# Minibinder variants against a nickel-responsive regulator

The target is a nickel-responsive regulator from Thermofilaceae.

Target sequence: MSPRSGEHYNQYCSIVLWRRVRMRRVSVTLPDEIYKALEELEAKTRIANRSRLVGDAVMLLYNQTLEDDAVYAGGLVVVYDHSRGETVYGVVDAQHDYTDLVRGSIHVHLTEEKCVEVIAVQGKGAEIKELASRLRRVSGVITVQHSLVRL

Starting binder: SAQDRRIGAAIMAFGDVHSAEVQELKRELAERGVSPDDARRIVKAFTRRKKRELKELIRRLAAQ

Here is the predicted structure of the unmutated complex.
């Protein structure tokens, strides 16, 4: 049995066109903590090409990007230096500006300098992204990650 | 600094109390049938007042 569509290889000639993707250059500087993470990823993943590693990381993050109009619930996980009053103020102030999203929070003191705060959120992806971006801009915030389910 | 850590701890404690107050207020407004838009407006007004209180607390602690 030979399907009449079996010769659709010409529809897959886009593979050849796909391989003509233009390469573009970027130059970045990274804080020491992030640079060390990059080196560890190179070792763990055994990806010998740094451009490929960075590209894979970008695509992983891209595929996890929240849709603006979709509704999500879950947590933002914020790691920050709580020994700095300015940092604690910024984290608290951000939550005050997003009371529509925030359902509560729990903080765990890891050390005298580090705190992990889990902020329970529910709302649209656009607003959750705004809160996360606001938190990332607070001096002394180390990372902001999310663990969300779509409703 | 030790003072900066004390201020940070006070801010964190204030934030915990305010977070609980906001959730209680939201629940009360929902039980009274307040529209979502009006409830957001009321909660924002409450939060703005609490932000002023927090700034005053910080000023007092920094003056010690």
């Amino acid at each position: 049995m030979s399907p009449r569509s079996g010769e659709h290889y010409n529809q897959y000639c886009s593979i050849v066109l796909w391989r003509r993707v233009r390469m573009r250059r970027v130059s970045v500087t990274l804080p020491d903590e992030i640079y060390k993470a990059l080196e560890e990823l190179e070792a763990k993943t055994r990806i010998a090409n740094r451009s490929r590693l960075v590209g894979d990381a970008v695509m992983l993050l891209y595929n996890q990007t929240l849709e603006d109009d979709a509704v999500y619930a879950g947590g933002l996980v914020v790691v920050y230096d709580h020994s700095r009053g300015e940092t604690v103020y910024g984290v608290v102030d951000a939550q005050h500006d997003y009371t529509d999203l925030v359902r509560g929070s729990i903080h765990v003191h890891l050390t005298e300098e580090k705190c992990v705060e889990v902020i329970a959120v529910q709302g649209k992806g656009a607003e959750i992204k705004e809160l996360a971006s606001r938190l990332r801009r607070v001096s002394g915030v180390i990372t902001v990650q999310h663990s969300l389910v779509r409703l | 600094s030790a003072q900066d850590r004390r201020i940070g701890a006070a801010i964190m404690a204030f934030g915990d109390v305010h977070s609980a107050e906001v959730q209680e207020l939201k629940r009360e407004l929902a039980e009274r049938g307040v529209s979502p838009d009006d409830a957001r407006r009321i909660v924002k007004a409450f939060t703005r007042r609490k932000k002023r209180e927090l700034k005053e607390l910080i000023r007092r602690l920094a003056a010690q």

All structures and binding outcomes here are predictions from modeled interfaces, not measurements.

## The two binder helices and the target's helical face

The first variant is Ile11Leu + Arg40Lys + Leu54His. In the starting binder, Ile11 on helix 1 packs against target Val88, Tyr89 and Val92, while on helix 2 Arg40 meets target Asp100 and Leu54 meets target Tyr89. The variant is predicted to bind much more weakly, with no reliable placement on the target. Disturbing two hydrophobic neighbors of that tyrosine may be responsible.

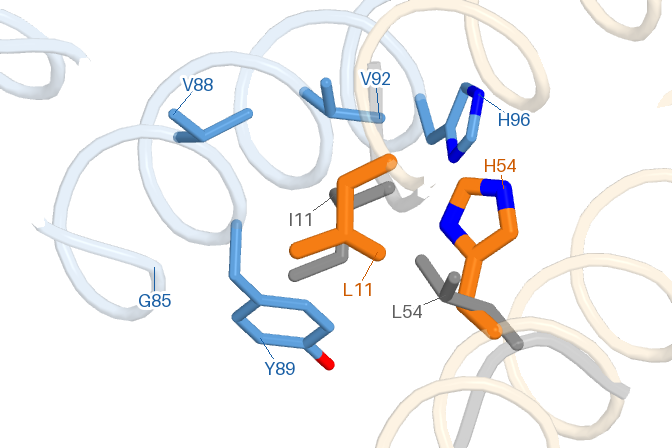
Ile11Leu and Leu54His near target Val88, Tyr89 and Val92, with old side chains gray, new ones orange and target residues blue. In every panel, a dashed line is a polar contact in that particular model; only those that persist from model to model count as bonds in the text.

Phe14Tyr + His18Arg + Lys26Met alters helix 1. Phe14 grazes target His96, His18 packs and hydrogen-bonds with it, and Lys26 hydrogen-bonds to the backbone of target Thr99 and Val102. Predicted binding is weaker. Tyr14 has no lasting contact, Arg18 keeps only the packing, and Met26 just brushes the threonine. The lost hydrogen bonds may matter, but no substitution is isolated.

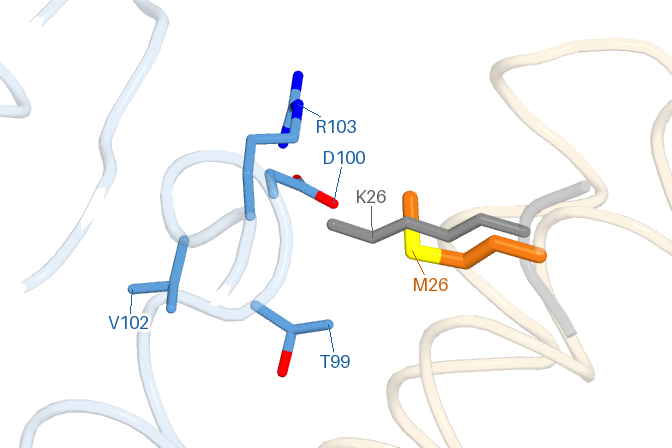
Lys26Met beside target Thr99, Val102 and Arg103.

Thr47His replaces a helix 2 residue resting on target His96 and Thr99. It is predicted to destabilize the complex greatly, and the binding mode becomes uncertain. An imidazole ring may be too bulky for a space that accommodates threonine.

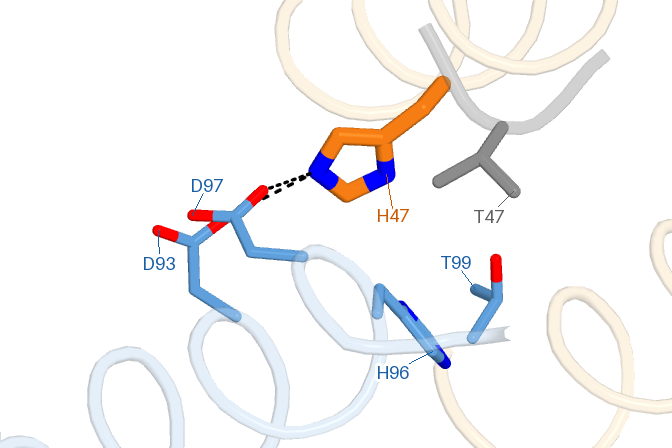
Thr47His near target His96 and Thr99.

One turn along, Lys51His changes a lysine that forms salt bridges with target Asp93 and Asp97 and packs on target His96. The model predicts far weaker binding and finds no convincing pose. Shorter and mostly neutral, histidine probably cannot pair with this acidic patch as lysine does.

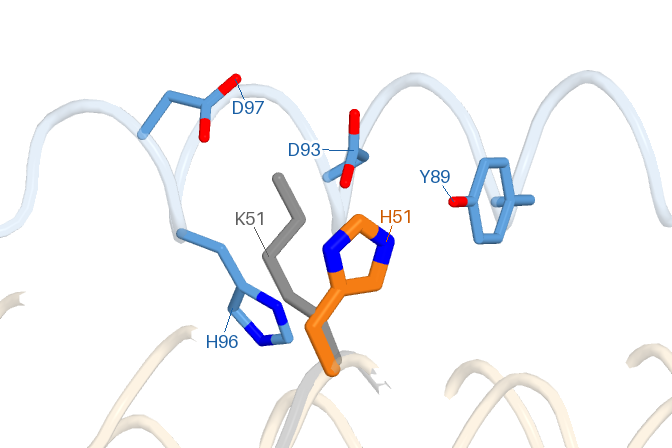
Lys51His, overlaid on the starting pose, near target Asp93, His96 and Asp97.

Asp4Trp sits early in helix 1, where the aspartate lightly touches target Ser83 and Gly85. A large destabilization is predicted, without a dependable docked structure. Such slight contacts explain little, though the indole may crowd the target's backbone. The starting binder remains the template, the design on which variants are built.

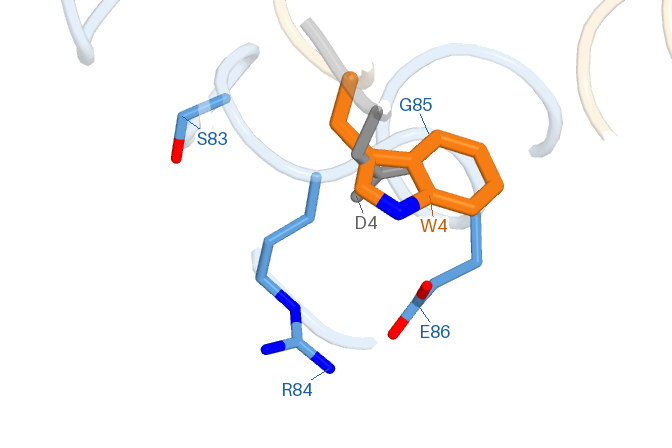
Asp4Trp beside target Ser83, Arg84 and Gly85.

## Helix 1, the target's strands and the flanking loops

In Gly8Ala + Met12Gln + Thr47Val, the original Gly8 skims target Gly85 and Val88, Met12 packs among target Tyr80, Val88, His107 and His109, and Thr47 lies on target His96 and Thr99. This variant is predicted to bind much more tightly and becomes the template.

Ala8 packs on target Ser83 and Arg84, Gln12 hydrogen-bonds to target Tyr80 and His109, and Val47 keeps threonine's partners. Elsewhere, binder Lys44 gains a salt bridge to target Asp100. An amide plausibly suits the polar rings on the target's strands, and alanine favors a helix more than glycine does, but the credit belongs to the set.

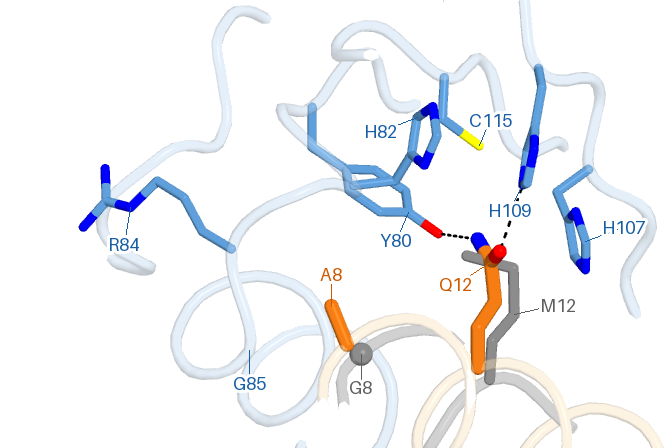
Met12Gln and Gly8Ala near target Tyr80, Arg84, His107 and His109.

Ala8Ser + Gln23Leu + Lys26Leu follows. Ala8 lies against target Ser83 and Arg84, Gln23 packs on target Arg103, and both Gln23 and Lys26 hydrogen-bond to the backbone around target Val102. Predicted binding falls sharply, and no trustworthy pose emerges. Leucine side chains cannot hydrogen-bond to that loop, and serine makes a snug contact more polar; either could contribute.

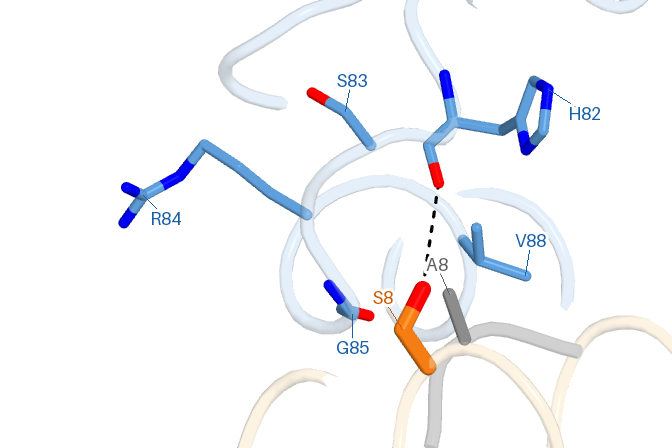
Ala8Ser near target Ser83, Arg84 and Gly85.

Gln12Leu + Gln23Arg + Arg40Thr replaces the binder's contacts with target Tyr80 and His109, with target Val102 and Arg103, and with target Asp100, respectively. The complex is predicted to be far less stable, its geometry unresolved. Leu12 cannot make glutamine's hydrogen bonds, Arg23 could repel the target's arginine, and Thr40 removes a positive charge near the aspartate.

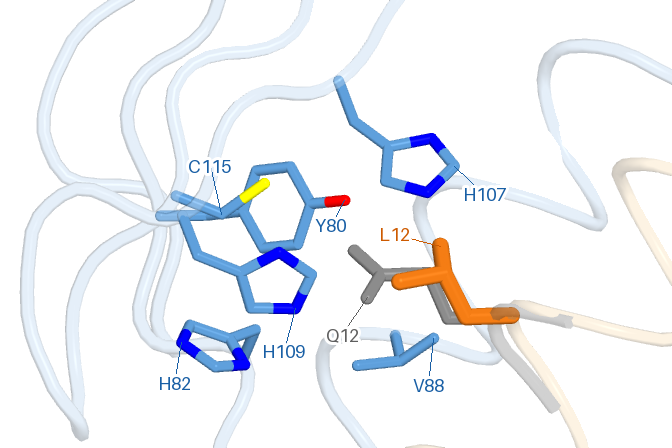
Gln12Leu among target Tyr80, Val88, His107 and His109.

Next comes Gly15Ala + Lys44Leu + Leu54Gln. Gly15 grazes target Val92, Lys44 pairs with target Asp100, and Leu54 packs on target Tyr89. Much weaker binding is predicted, with no clear placement. Crowding at position 15, the missing charge at 44 and polarity at 54 are all possible causes.

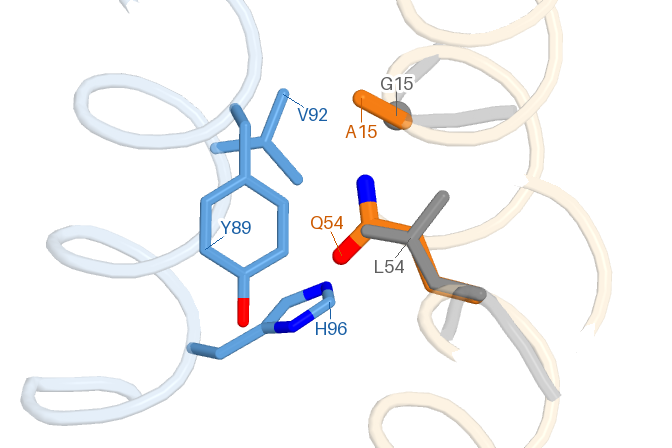
Leu54Gln and Gly15Ala, overlaid on the template's pose, near target Tyr89, Val92 and His96.

Asp16Glu + His18Trp + Gln23Leu changes residues that hydrogen-bond to target His107, His96 and the Val102 backbone, respectively. Predicted binding is essentially unchanged, and the template is kept. Glu16 only brushes its histidine, Trp18 packs on target Val92 and His96, and Leu23 still lies on target Arg103. New packing may offset the lost bonds, as may hydrogen bonds that binder Gln12 gains to target His82 and His107.

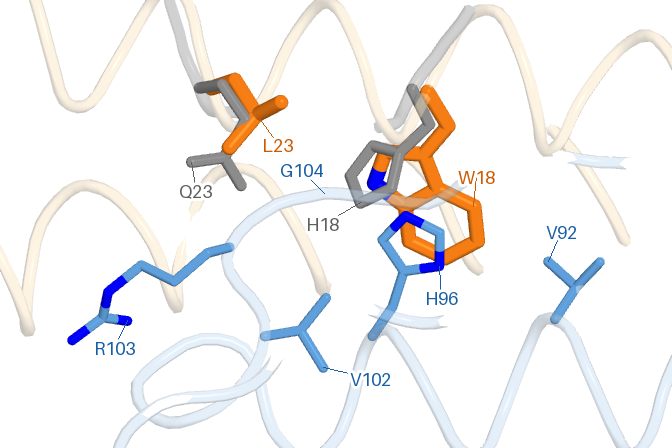
Gln23Leu and His18Trp near target Val92, His96, Val102 and Arg103.

## Contacts from target Tyr80 to Asp100

Leu54Ala shortens the helix 2 side chain that packs on target Tyr89. On its own, it is predicted to destabilize the complex severely. Ala54 makes no steady contact, which suggests that a methyl group cannot reach the ring.

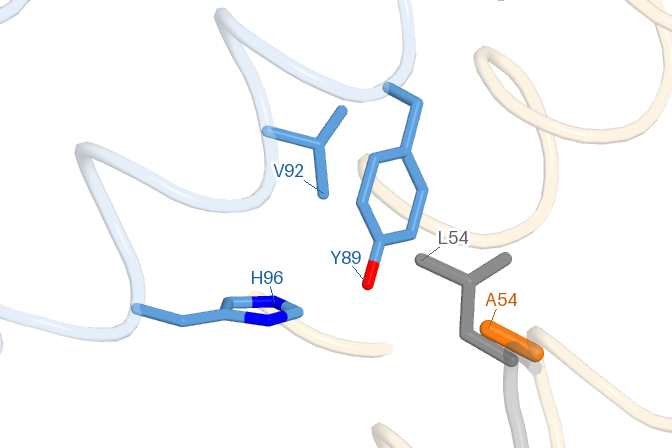
Leu54Ala facing target Tyr89.

In Ile11Val + His18Ala + Arg40His, the template's Ile11 touches target Gly85, Val88 and Tyr89, His18 bonds to target His96, and Arg40 lies against target Asp100. The variant is predicted to bind more weakly. Val11 loses the glycine contact and Ala18 hardly reaches the histidine, although His40 hydrogen-bonds to the aspartate. Reduced packing along helix 1 may outweigh that bond.

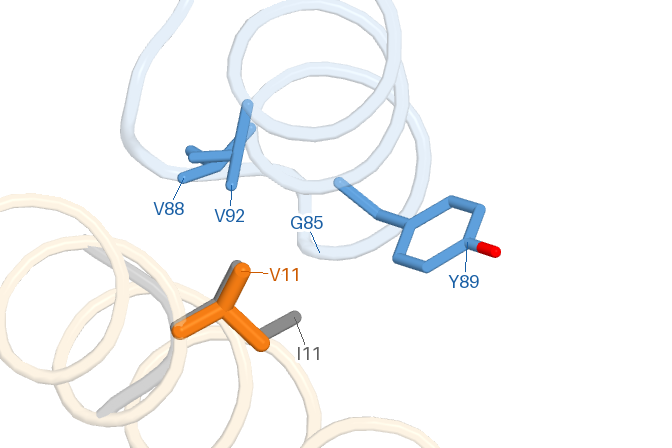
Ile11Val near target Gly85, Val88, Tyr89 and Val92.

Ile11Tyr + Gln12Leu + Leu54Met changes both Ile11 and Leu54, which pack on target Tyr89, along with Gln12, which bonds to target Tyr80 and His109. The prediction is a far less stable complex with no settled pose. Tyrosine may overfill position 11, and leucine again removes the amide at 12, but their effects cannot be separated.

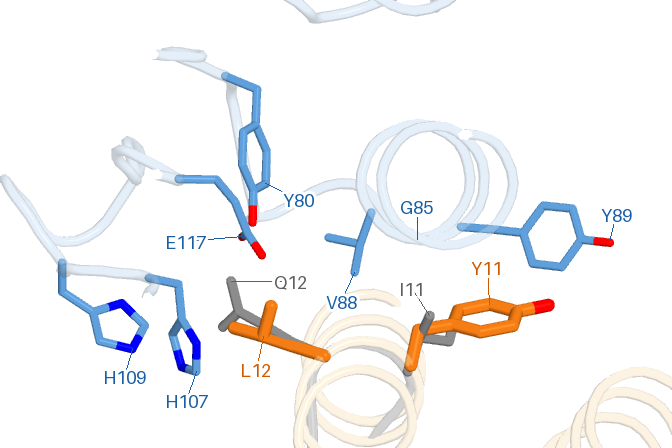
Gln12Leu and Ile11Tyr near target Tyr80, Val88, Tyr89 and His109.

Gln12Arg alone probes the residue that bonds to target Tyr80 and His109 and packs on target Val88 and His107. It is predicted to destabilize the complex. Arg12 keeps the tyrosine bond and gains a salt bridge to target Glu117, but loses contact with target His109 and Val88. Fit in this pocket appears to matter more than an added charge pair.

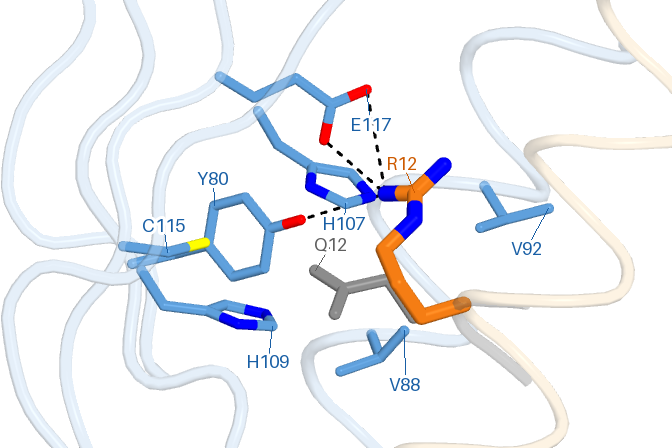
Gln12Arg among target Tyr80, His107, His109 and Glu117.

Arg40Tyr puts an aromatic ring where arginine packs on target Asp100. Weaker binding is predicted. Tyr40 still touches the aspartate, but the salt bridge from binder Lys44 disappears. A positive side chain may better suit this acidic loop residue. None of these variants replaces the template.

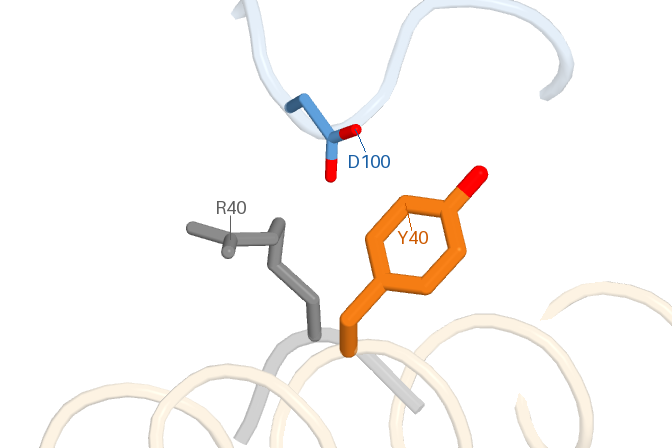
Arg40Tyr beside target Asp100.

## Around target His96 and Tyr89

His18Leu replaces the helix 1 histidine that packs and hydrogen-bonds with target His96. The substitution is predicted to stabilize the complex greatly, and the variant becomes the template.

Leu18 keeps the packing, while binder Ser19 now supplies a hydrogen bond to that histidine and binder Val22 packs on target Thr99. Binder Asp4 also bonds to the backbone of target Gly85. Leucine may let helix 1 settle more favorably against the target. The Gln23 hydrogen bond and Lys44 salt bridge on the binder are lost, so neither seems essential.

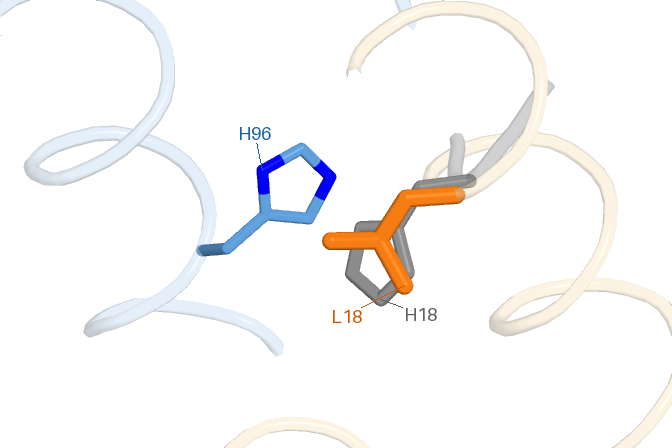
His18Leu against target His96.

Ile11Ala trims a side chain that now contacts target Gly85, Val88, Tyr89 and Val92. The variant is predicted to bind far more weakly. Ala11 reaches only Val88 of these, binder Ala8 leaves target Ser83 and Arg84, and binder Gln12 loses its bond to target His109. Isoleucine probably both fills the hydrophobic patch and positions its neighbors.

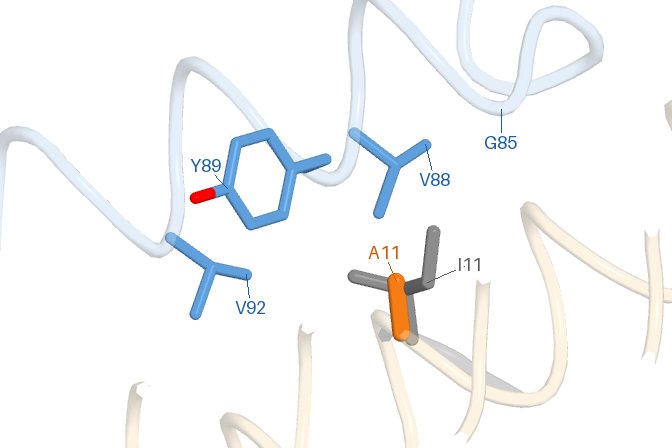
Ile11Ala near target Gly85, Val88, Tyr89 and Val92.

Leu54Phe enlarges the residue resting on target Tyr89. Predicted stability drops steeply. Phe54 holds no steady target contact, and binder Lys51 stops packing on target His96. Since alanine also fares poorly here, the site seems to need leucine's size and shape, not hydrophobicity alone.

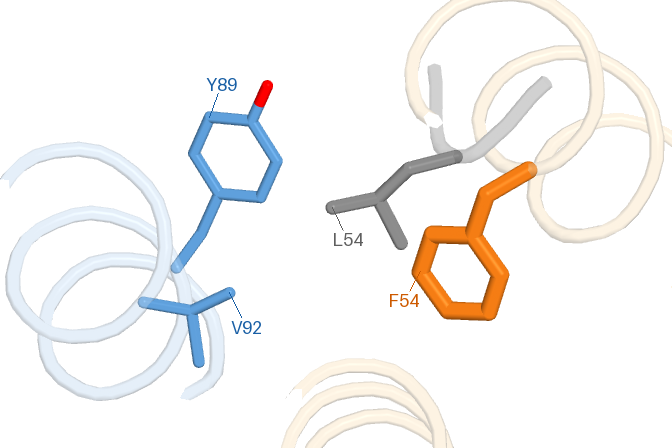
Leu54Phe near target Tyr89 and Val92.

Ala10Ile + Lys26Glu + Val47Gln spans both helices. Ala10 has no steady target contact, Lys26 bonds to the backbone of target Thr99 close to target Arg103, and Val47 packs on target His96. The set is predicted to destabilize the complex greatly, leaving its arrangement uncertain. Glu26 might attract the arginine but cannot donate lysine's hydrogen bond, and Gln47 may be too long for its site. The template stays.

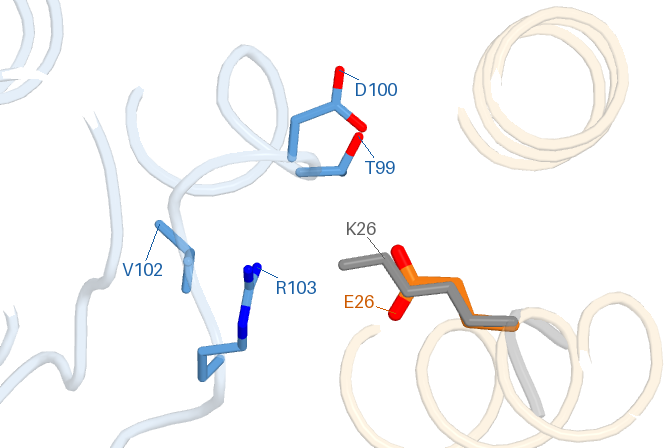
Lys26Glu, overlaid on the template's pose, near target Thr99, Asp100 and Arg103.

## The complete interface

The best design carries Gly8Ala + Met12Gln + His18Leu + Thr47Val. Its interface is modeled with confidence, and it is predicted to bind much more tightly than the starting binder.

Final binder: SAQDRRIAAAIQAFGDVLSAEVQELKRELAERGVSPDDARRIVKAFVRRKKRELKELIRRLAAQ

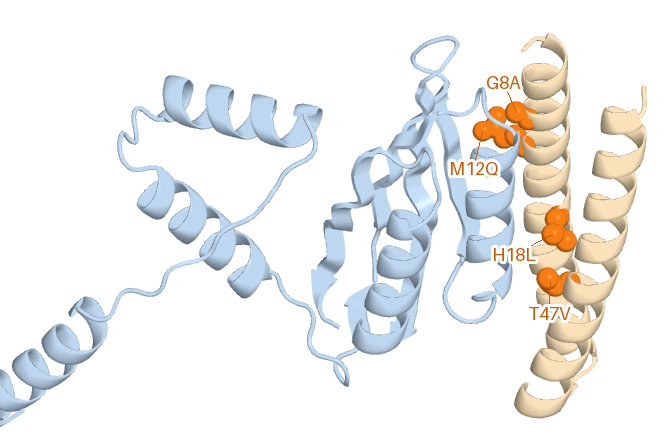
The final complex, with the target pale blue, the binder pale orange and side chains that differ from the start shown as orange spheres.

The predictions favor medium-sized aliphatic residues against the target's helical face: binder Ile11 over target Val88, Tyr89 and Val92, binder Leu54 on target Tyr89, and binder Leu18 on target His96. Small side chains suit binder positions 8 and 47, although alanine and valine there are supported only as part of a set.

Around this packing, the predictions favor polar groups with the right reach. Binder Gln12 bonds to target Tyr80 and His109, binder Lys51 pairs with target Asp93 and Asp97, and binder Arg40 lies beside target Asp100. Binder Lys26 at the target's Thr99 backbone also looks worth keeping, though it is never changed alone.

On these predictions, the changes to avoid are shrinking binder Ile11 or Leu54, placing bulky rings at binder positions 4, 40, 47 or 54, removing the charge at 51, and trading glutamine's fit at 12 for arginine's salt bridge.